# Mutating a nanobody against a DUF397 protein

The target was a DUF397 domain-containing protein from Pseudonocardiaceae, and the binder was a 115-residue nanobody.

Target sequence: MTATLGRAGWRISSYSSNGESCVDVDFTASGVEIRHSQHPHGPRIEFTADEWTAWLDEVGGGVVTNDNGAVTVRTYDGGWLVTAMRTSHELRYTIAEIDAFRRGVLDGEFSRENALAATP

Starting nanobody: EVQLVESGGGLVQAGESLRLSCAASGSISSFYLMGWYRQPPGKQREGVAAIYRSGRIRYAESVKGRFAISKANAKNTVYLQMNSLRPEDTAVYYCKVILGYDEYWGQGTQVTVSS

The two are predicted to dock like this:
Amino acid sequence: MTATLGRAGWRISSYSSNGESCVDVDFTASGVEIRHSQHPHGPRIEFTADEWTAWLDEVGGGVVTNDNGAVTVRTYDGGWLVTAMRTSHELRYTIAEIDAFRRGVLDGEFSRENALAATP
Amino acid sequence: EVQLVESGGGLVQAGESLRLSCAASGSISSFYLMGWYRQPPGKQREGVAAIYRSGRIRYAESVKGRFAISKANAKNTVYLQMNSLRPEDTAVYYCKVILGYDEYWGQGTQVTVSS
């Protein structure tokens, strides 16, 4: 179904404690969206497929060149303030939330191929 | 744990080439990232080049076309070939790797480019 289609369903890292809070990720027909899992009606940030791949490399490996195209990240007490370049929407994550997300990234949980293969 | 030893730095004249090596203890085929950073005098450390496990290779704009990152898995070594060096490339160059969930850095090697 295309319309739904457009969406694989919101998911969080398997490293999130009790599945409570983390970077929440949904794959859409045009790319990827993120939000905070505890704020499902809060801001969302959109990535194209290429931007997503670039950002995941930065999340897992650290920023070598700031060229993902979609977000800037500022740190605060170890947590992240993620700001969308196109909309200025902000998402704020704690150090624990980012650690869980990063571990999932390093395990390949958020590549489009792996995420869609796991969708029932 | 990963230990990293950089080598290959030195003093060269502008326009010359250097090849930096970063020898890792452990198999580099398991690394998520193998990258080079540099810290110019009086400035913050900045990214230069990286190979991600995804296969993606990235370069800072200031070095594109002049520098090339590569690896030799059998030797557990990451290289940075630096051609057409300029005085502004003068910096301490650091190797960084990511293995598992941890980040490891070398101690750095000095590159000085005189005009």
């Amino acid at each position: 179904m295309t319309a739904t289609l457009g969406r694989a369903g919101w998911r969080i890292s398997s490293y999130s404690s009790n599945g409570e809070s983390c970077v929440d990720v949904d794959f859409t027909a045009s790319g990827v969206e993120i939000r905070h899992s505890q704020h499902p009606h809060g801001p969302r940030i959109e990535f194209t497929a290429d931007e997503w791949t670039a950002w995941l490399d930065e999340v897992g490996g650290g920023v070598v060149t700031n060229d993902n195209g979609a977000v800037t990240v500022r740190t605060y007490d170890g947590g992240w303030l993620v700001t969308a370049m196109r909309t200025s929407h902000e998402l704020r994550y704690t150090i624990a939330e980012i650690d869980a997300f990063r571990r999932g990234v390093l395990d390949g949980e958020f590549s489009r191929e792996n995420a869609l293969a796991a969708t029932p | 744990e990963v230990q990293l030893v950089e080598s290959g730095g030195g003093l060269v004249q502008a326009g010359e080439s250097l090849r930096l090596s970063c020898a890792a203890s452990g198999s580099i085929s398991s690394f998520y990232l193998m990258g080079w950073y540099r810290q110019p005098p009086g400035k913050q450390r900045e990214g230069v080049a990286a190979i991600y496990r995804s296969g993606r290779i990235r370069y800072a704009e200031s070095v594109k076309g002049r520098f090339a990152i590569s690896k030799a898995n059998a030797k557990n070594t990451v290289y940075l070939q630096m051609n057409s060096l300029r005085p502004e490339d003068t910096a301490v160059y650091y190797c960084k790797v990511i293995l598992g969930y941890d980040e490891y850095w070398g101690q750095g090697t000095q590159v000085t480019v005189s005009s």

The site spanned helical residues within Asp50–Gly61 and Arg102–Asp107 of the target, along with Tyr15 and a loop from Gly62 to Asp67. Numbering runs sequentially along each chain, not by an antibody scheme.

All structures and binding effects here are computed predictions, not measurements. Each round mutated the parent sequence, meaning the best nanobody so far, and was compared with it.

## Round 1

Mutating arginine 58 to phenylalanine in CDR2 was predicted to be harmless, leaving binding about the same. A salt bridge with the target's Asp67 gave way to packing against its Thr65, apparently an even trade. The parent sequence stayed.

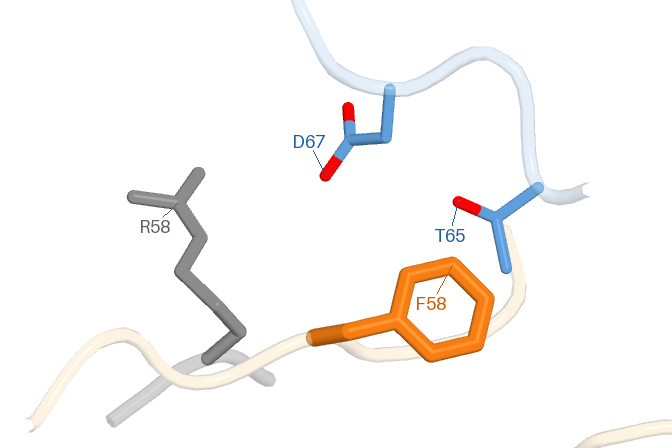
Arginine 58 to phenylalanine near Thr65 and Asp67, with the old side chain gray, the new one orange and target residues blue. Here and below, any dashes link polar atoms that lie close in one sampled model; the discussion ignores those that don't recur across predictions.

## Round 2

Arginine 56 to glutamine, isoleucine 98 to valine and tyrosine 101 to phenylalanine were together predicted to weaken binding, and were dropped. The variant could not be placed reliably. It lacked the charge that had paired CDR2's Arg56 with the target's Asp57, and the hydroxyl that CDR3's Tyr101 could offer the target's Tyr15 and Asp107. Either loss might have mattered.

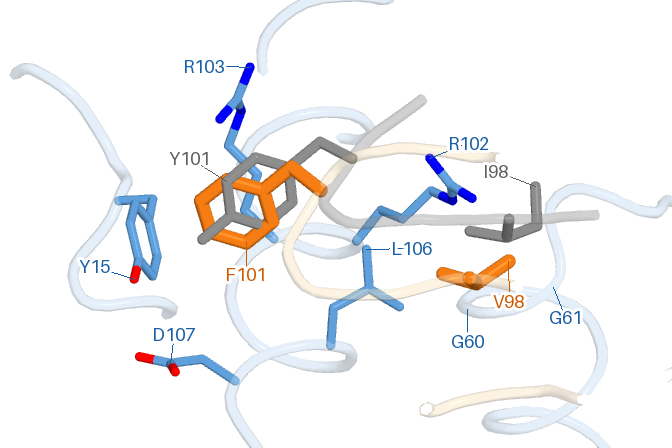
Tyrosine 101 to phenylalanine and isoleucine 98 to valine, with target residues including Tyr15, Gly61 and Asp107.

## Round 3

A variant with tyrosine 52 to tryptophan, arginine 56 to lysine and tyrosine 59 to glutamine scored below the parent sequence. Its binding mode was uncertain. The binder's Tyr52 and Arg56 had both met the target's Asp57, while Tyr59 had no lasting contact, so suspicion fell on the larger ring or the lysine.

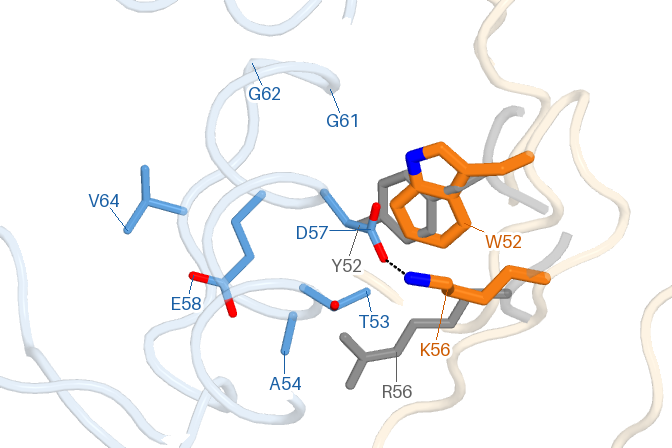
Arginine 56 to lysine and tyrosine 52 to tryptophan near the target's Ala54, Asp57 and Gly61.

## Round 4

On its own, tyrosine 52 to alanine was predicted to be harmful and was discarded. No dependable complex emerged. The ring had rested against the target's Asp57, and a methyl group was probably too small to replace it.

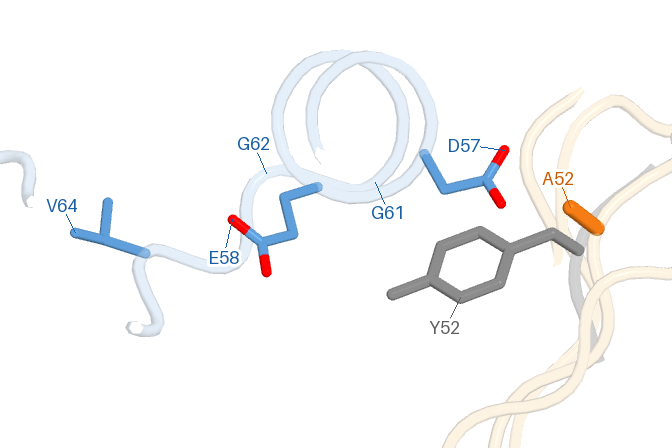
Tyrosine 52 to alanine beside the target's Asp57, Gly61 and Gly62.

## Round 5

Tyrosine 32 to phenylalanine with arginine 58 to phenylalanine was predicted to strengthen binding greatly, and the pair entered the parent sequence. In CDR1, Tyr32 had hydrogen-bonded to the backbone of the target's Leu56 and touched Gly60, Gly61 and Leu106. Phe32 instead lay against the target's Asp57, Gly60, Val105 and Leu106, while the binder's Tyr101 added packing against Asp107.

Phe58 again met the target's Thr65. Because that mutation had been neutral alone, the gain probably came from position 32, where shedding the hydroxyl may have let the ring settle into a largely nonpolar patch.

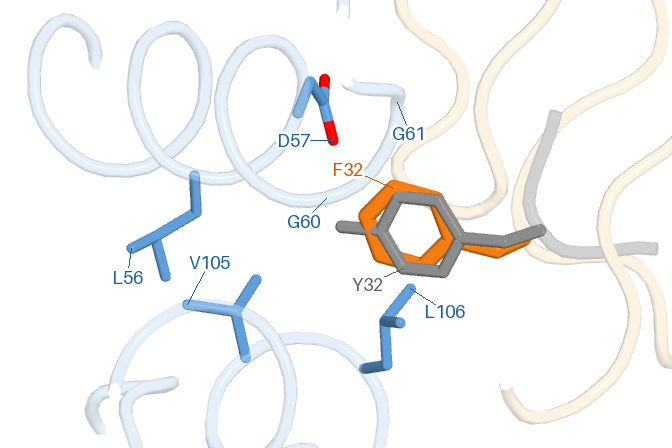
Tyrosine 32 to phenylalanine among the target's Leu56, Gly60, Val105 and Leu106.

## Round 6

Phenylalanine 32 to tyrosine, serine 54 to alanine and lysine 96 to proline were predicted to be very harmful together, and none was kept. Modeling gave no trustworthy arrangement. Besides restoring the hydroxyl at 32, the mutations removed the binder's Ser54 hydrogen bond to the target's Asp57, and proline may have distorted the base of CDR3.

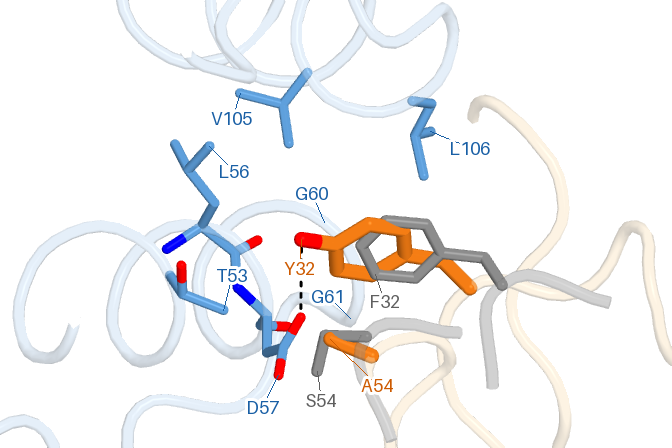
Phenylalanine 32 to tyrosine and serine 54 to alanine, with the target's Asp57, Val105 and Leu106.

## Round 7

Changing phenylalanine 32 to tryptophan left predicted binding essentially unchanged, so Phe32 stayed. The larger ring covered the same patch and hydrogen-bonded to the backbone of the target's Asp57. The binder's Arg56 gained a salt bridge with the target's Glu58, but its Arg53 lost a bond to the Leu106 backbone and its Tyr101 stopped packing against Tyr15. Gains and losses seemed to cancel.

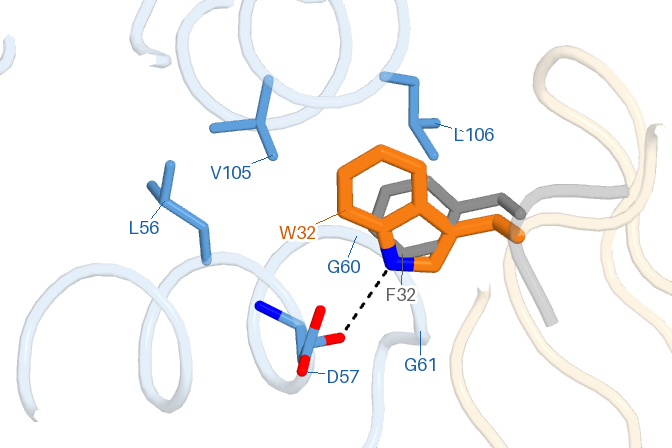
Phenylalanine 32 to tryptophan against the target's Asp57, Gly60, Val105 and Leu106.

## Round 8

With phenylalanine 32 to tryptophan, tyrosine 52 to phenylalanine and tyrosine 101 to arginine, the nanobody was predicted to bind more weakly and was set aside. Trp32 had been tolerated alone, and Phe52 still touched the target's Asp57 while reaching Val63. Arg101 held the target's Tyr15 but let go of Arg103, Leu106 and Asp107, making it the likeliest cause.

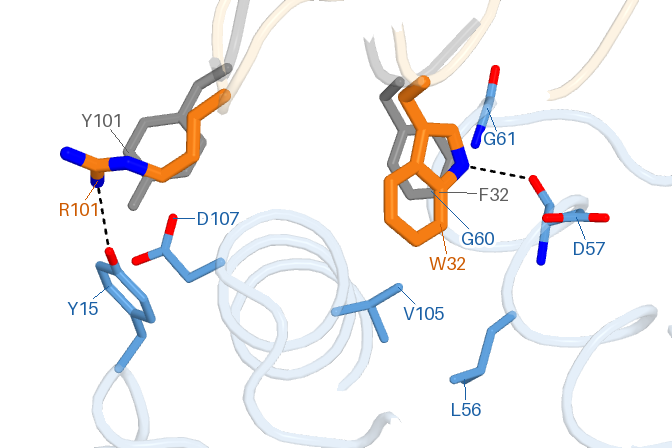
Phenylalanine 32 to tryptophan and tyrosine 101 to arginine, with the target's Tyr15, Asp57, Val105 and Asp107.

## Round 9

Leucine 33 to methionine, isoleucine 98 to threonine and glutamate 103 to aspartate were predicted to be helpful, and all were carried forward. Met33 pressed against the target's Gly61, which leucine had only grazed, and the binder's Phe32 reached it too. Thr98 sat more loosely there than isoleucine had. In CDR3, Asp103 formed a salt bridge with the target's Arg102, where glutamate had made no lasting contact. That bridge was a plausible contributor, but no mutation was tested separately.

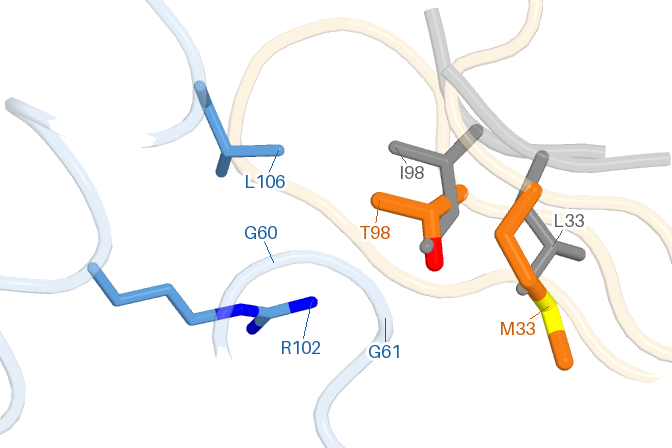
Isoleucine 98 to threonine and leucine 33 to methionine near the target's Gly60, Gly61, Arg102 and Leu106.

## Round 10

Combining phenylalanine 32 to tyrosine, phenylalanine 58 to arginine and aspartate 103 to arginine was predicted to weaken binding sharply, so the parent sequence stood. Tyr32 regained its bond to the target's Leu56 backbone but lost Val105, and Arg58 recovered the salt bridge with Asp67. The binder's new Arg103 put a positive charge beside the target's Arg102. That repulsion and the poorer fit at 32 may both have hurt.

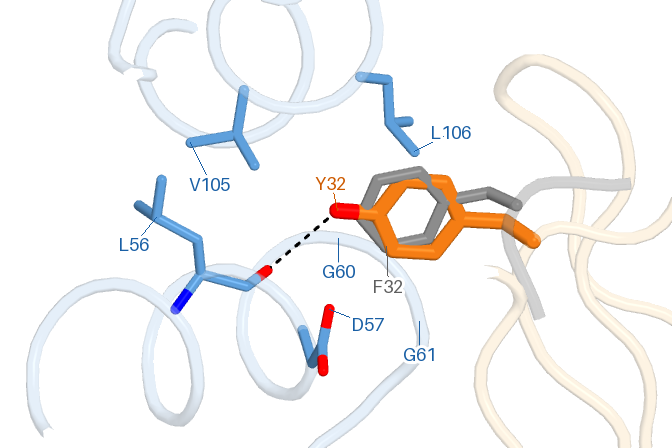
Phenylalanine 32 to tyrosine near the target's Leu56, Gly60, Val105 and Leu106.

## Round 11

Tyrosine 52 to leucine, phenylalanine 58 to glycine and tyrosine 101 to glutamine together scored far below the parent sequence. Leu52 still met the target's Asp57, but Gly58 only brushed Thr65 and Asp67. Gln101 kept a hydrogen bond to the target's Asp107 while losing Tyr15, and the binder's Phe32 slipped off Val105. Removing these rings probably cost too much packing.

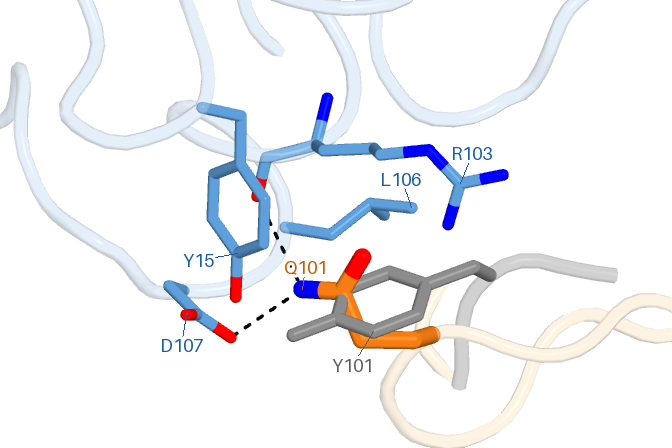
Tyrosine 101 to glutamine with the target's Tyr15, Arg103, Leu106 and Asp107.

## Round 12

The mutations tyrosine 52 to leucine, serine 54 to lysine and aspartate 103 to asparagine were predicted to be strongly harmful and were rejected. The complex could not be modeled with confidence. Lysine may have been too long to replace serine beside the target's Asp57, and neutral asparagine could not form a salt bridge with its Arg102.

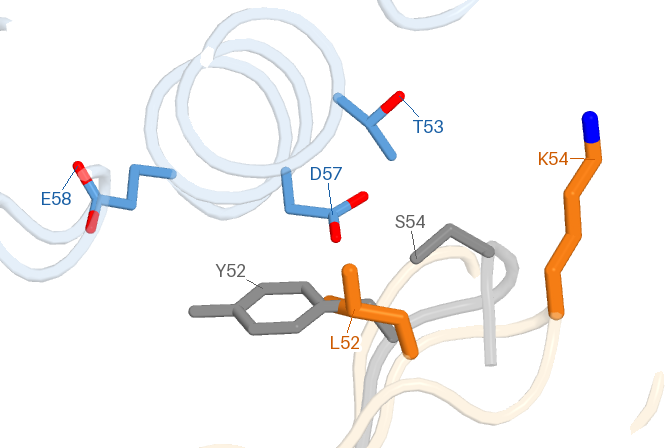
Tyrosine 52 to leucine and serine 54 to lysine, laid onto the parent's pose near the target's Thr53, Asp57 and Glu58.

## Round 13

A nanobody carrying phenylalanine 32 to methionine, serine 54 to asparagine and glycine 100 to serine was predicted to bind far more weakly, and was not kept. Its placement was uncertain, so no new contacts could explain the result. It had given up the flat ring at 32 and enlarged small residues beside the target's Asp57 and Leu106.

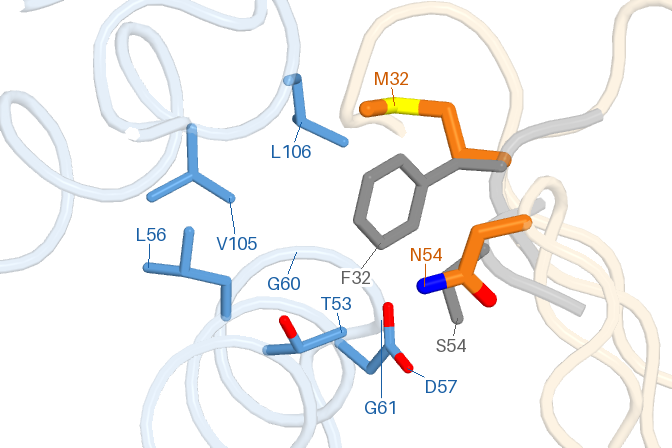
Phenylalanine 32 to methionine and serine 54 to asparagine, overlaid on the parent's pose by the target's Asp57, Val105 and Leu106.

## Round 14

Phenylalanine 32 to leucine, tyrosine 52 to threonine and tyrosine 101 to lysine scored far below the parent sequence. No convincing complex formed in the models. Each mutation removed an aromatic ring from the target's helical surface, and their effects could not be separated.

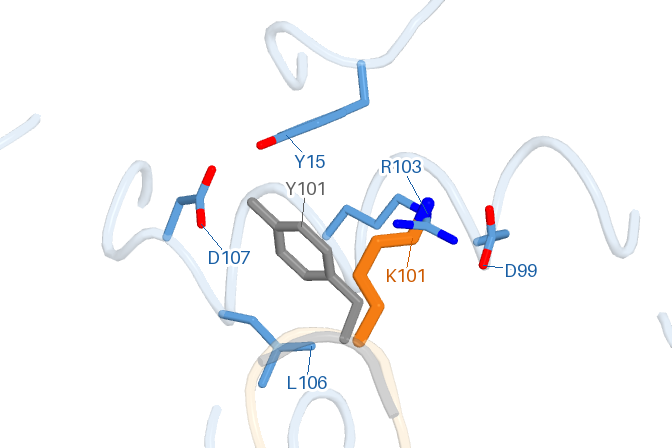
Tyrosine 101 to lysine, laid onto the parent's pose near the target's Tyr15, Arg103, Leu106 and Asp107.

## Round 15

The single mutation arginine 53 to tryptophan was predicted to weaken binding and was dropped. Arginine had hydrogen-bonded to the target's Leu106 backbone, whereas tryptophan found no stable partner. That bond had vanished without net harm in round 7, so the accompanying loss of contact between the binder's Phe32 and the target's Val105 may also have counted.

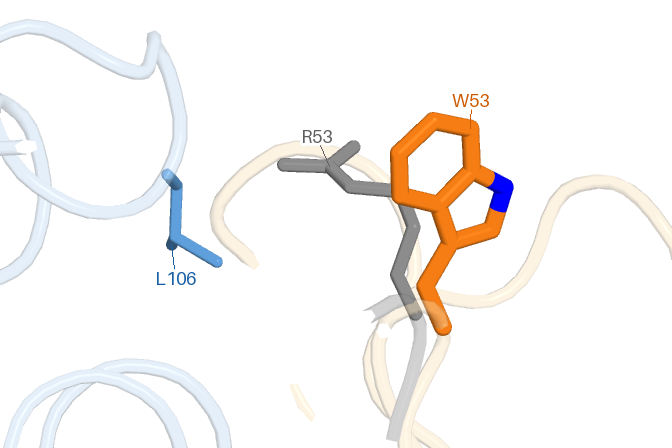
Arginine 53 to tryptophan near the target's Leu106.

## Round 16

Serine 54 to lysine with threonine 98 to leucine was predicted to be very harmful, and neither was retained. The binding mode was unresolved. Lysine again displaced the serine bonded to the target's Asp57, while leucine added bulk near its Gly60 and Gly61. Isoleucine had fitted at 98 earlier, which pointed tentatively to the lysine.

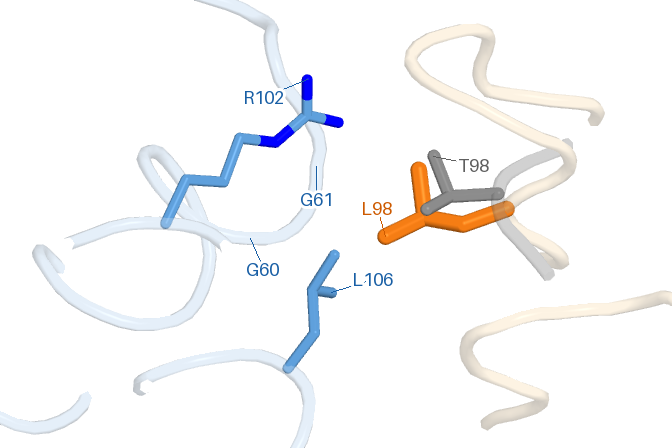
Threonine 98 to leucine beside the target's Gly60, Gly61, Arg102 and Leu106.

## Round 17

Reverting phenylalanine 58 to arginine was predicted to strengthen binding, and it entered the parent sequence. Arg58 gave up the target's Thr65 and restored the salt bridge with Asp67. The binder's framework Tyr37 bonded to the target's Val63 backbone, its Ala50 met Val64, and its Tyr52 reached Gly61.

The two residues had been comparable in round 1, so the advantage apparently depended on the intervening mutations. This result also suggested that Arg58 had not caused the decline in round 10.

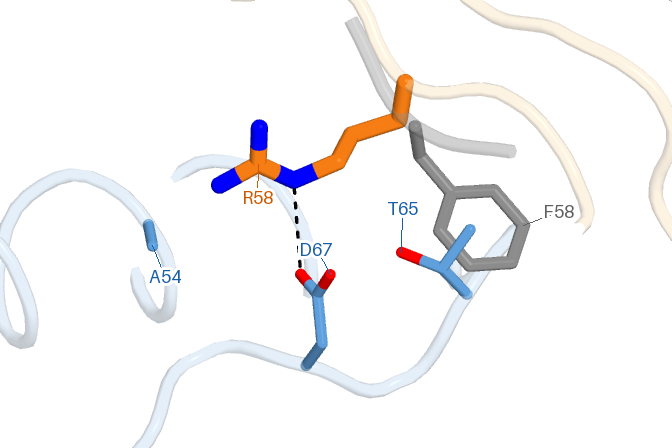
Phenylalanine 58 to arginine near the target's Thr65 and Asp67.

## Round 18

Glycine 100 to threonine, tyrosine 101 to phenylalanine and aspartate 103 to valine were predicted to weaken binding greatly and were discarded. Thr100 only skimmed the target's Leu106 and Asp107. Phe101 lost the hydrogen bonds to the target's Tyr15 and Asp107, and Val103 lost the salt bridge with Arg102. The binder's Tyr37 and Ala50 contacts also disappeared. CDR3 seemed to need its polar groups here.

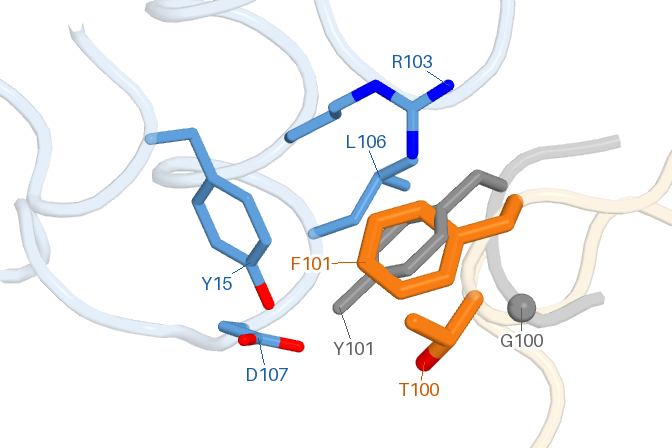
Tyrosine 101 to phenylalanine and glycine 100 to threonine, with the target's Tyr15, Arg103, Leu106 and Asp107.

## What the predictions favored

The best design came from round 17. It differed from the start by Phe32, Met33, Thr98 and Asp103, had a confidently modeled interface, and was predicted to bind far more tightly.

Final nanobody: EVQLVESGGGLVQAGESLRLSCAASGSISSFFMMGWYRQPPGKQREGVAAIYRSGRIRYAESVKGRFAISKANAKNTVYLQMNSLRPEDTAVYYCKVTLGYDDYWGQGTQVTVSS

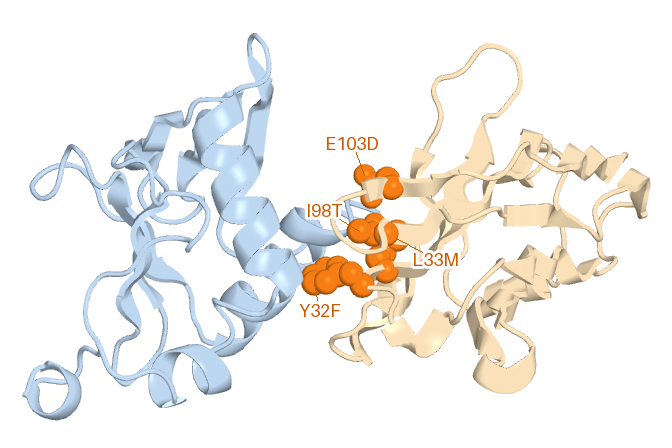
The final complex, with the target pale blue, the binder pale orange and side chains that differ from the start as orange spheres.

The predictions favored an aromatic ring without a hydroxyl at binder position 32, covering the target's Gly60, Val105 and Leu106; phenylalanine and tryptophan both served. Around the target's Asp57, they favored the binder's Tyr52 ring, a small hydrogen-bonding Ser54 and a positive Arg56. The binder's Arg58 complemented the target's Asp67, and its acidic Asp103 complemented Arg102. Tyr101 supplied both packing and hydrogen bonds across the target's Tyr15, Arg103, Leu106 and Asp107.

The clearest things to avoid were alanine at binder position 52 and tryptophan at 53, each predicted to be harmful alone. Evidence from combined mutations also argued against losing the ring at 32, replacing Ser54 or Tyr101, and putting a neutral or positive side chain opposite the target's Arg102.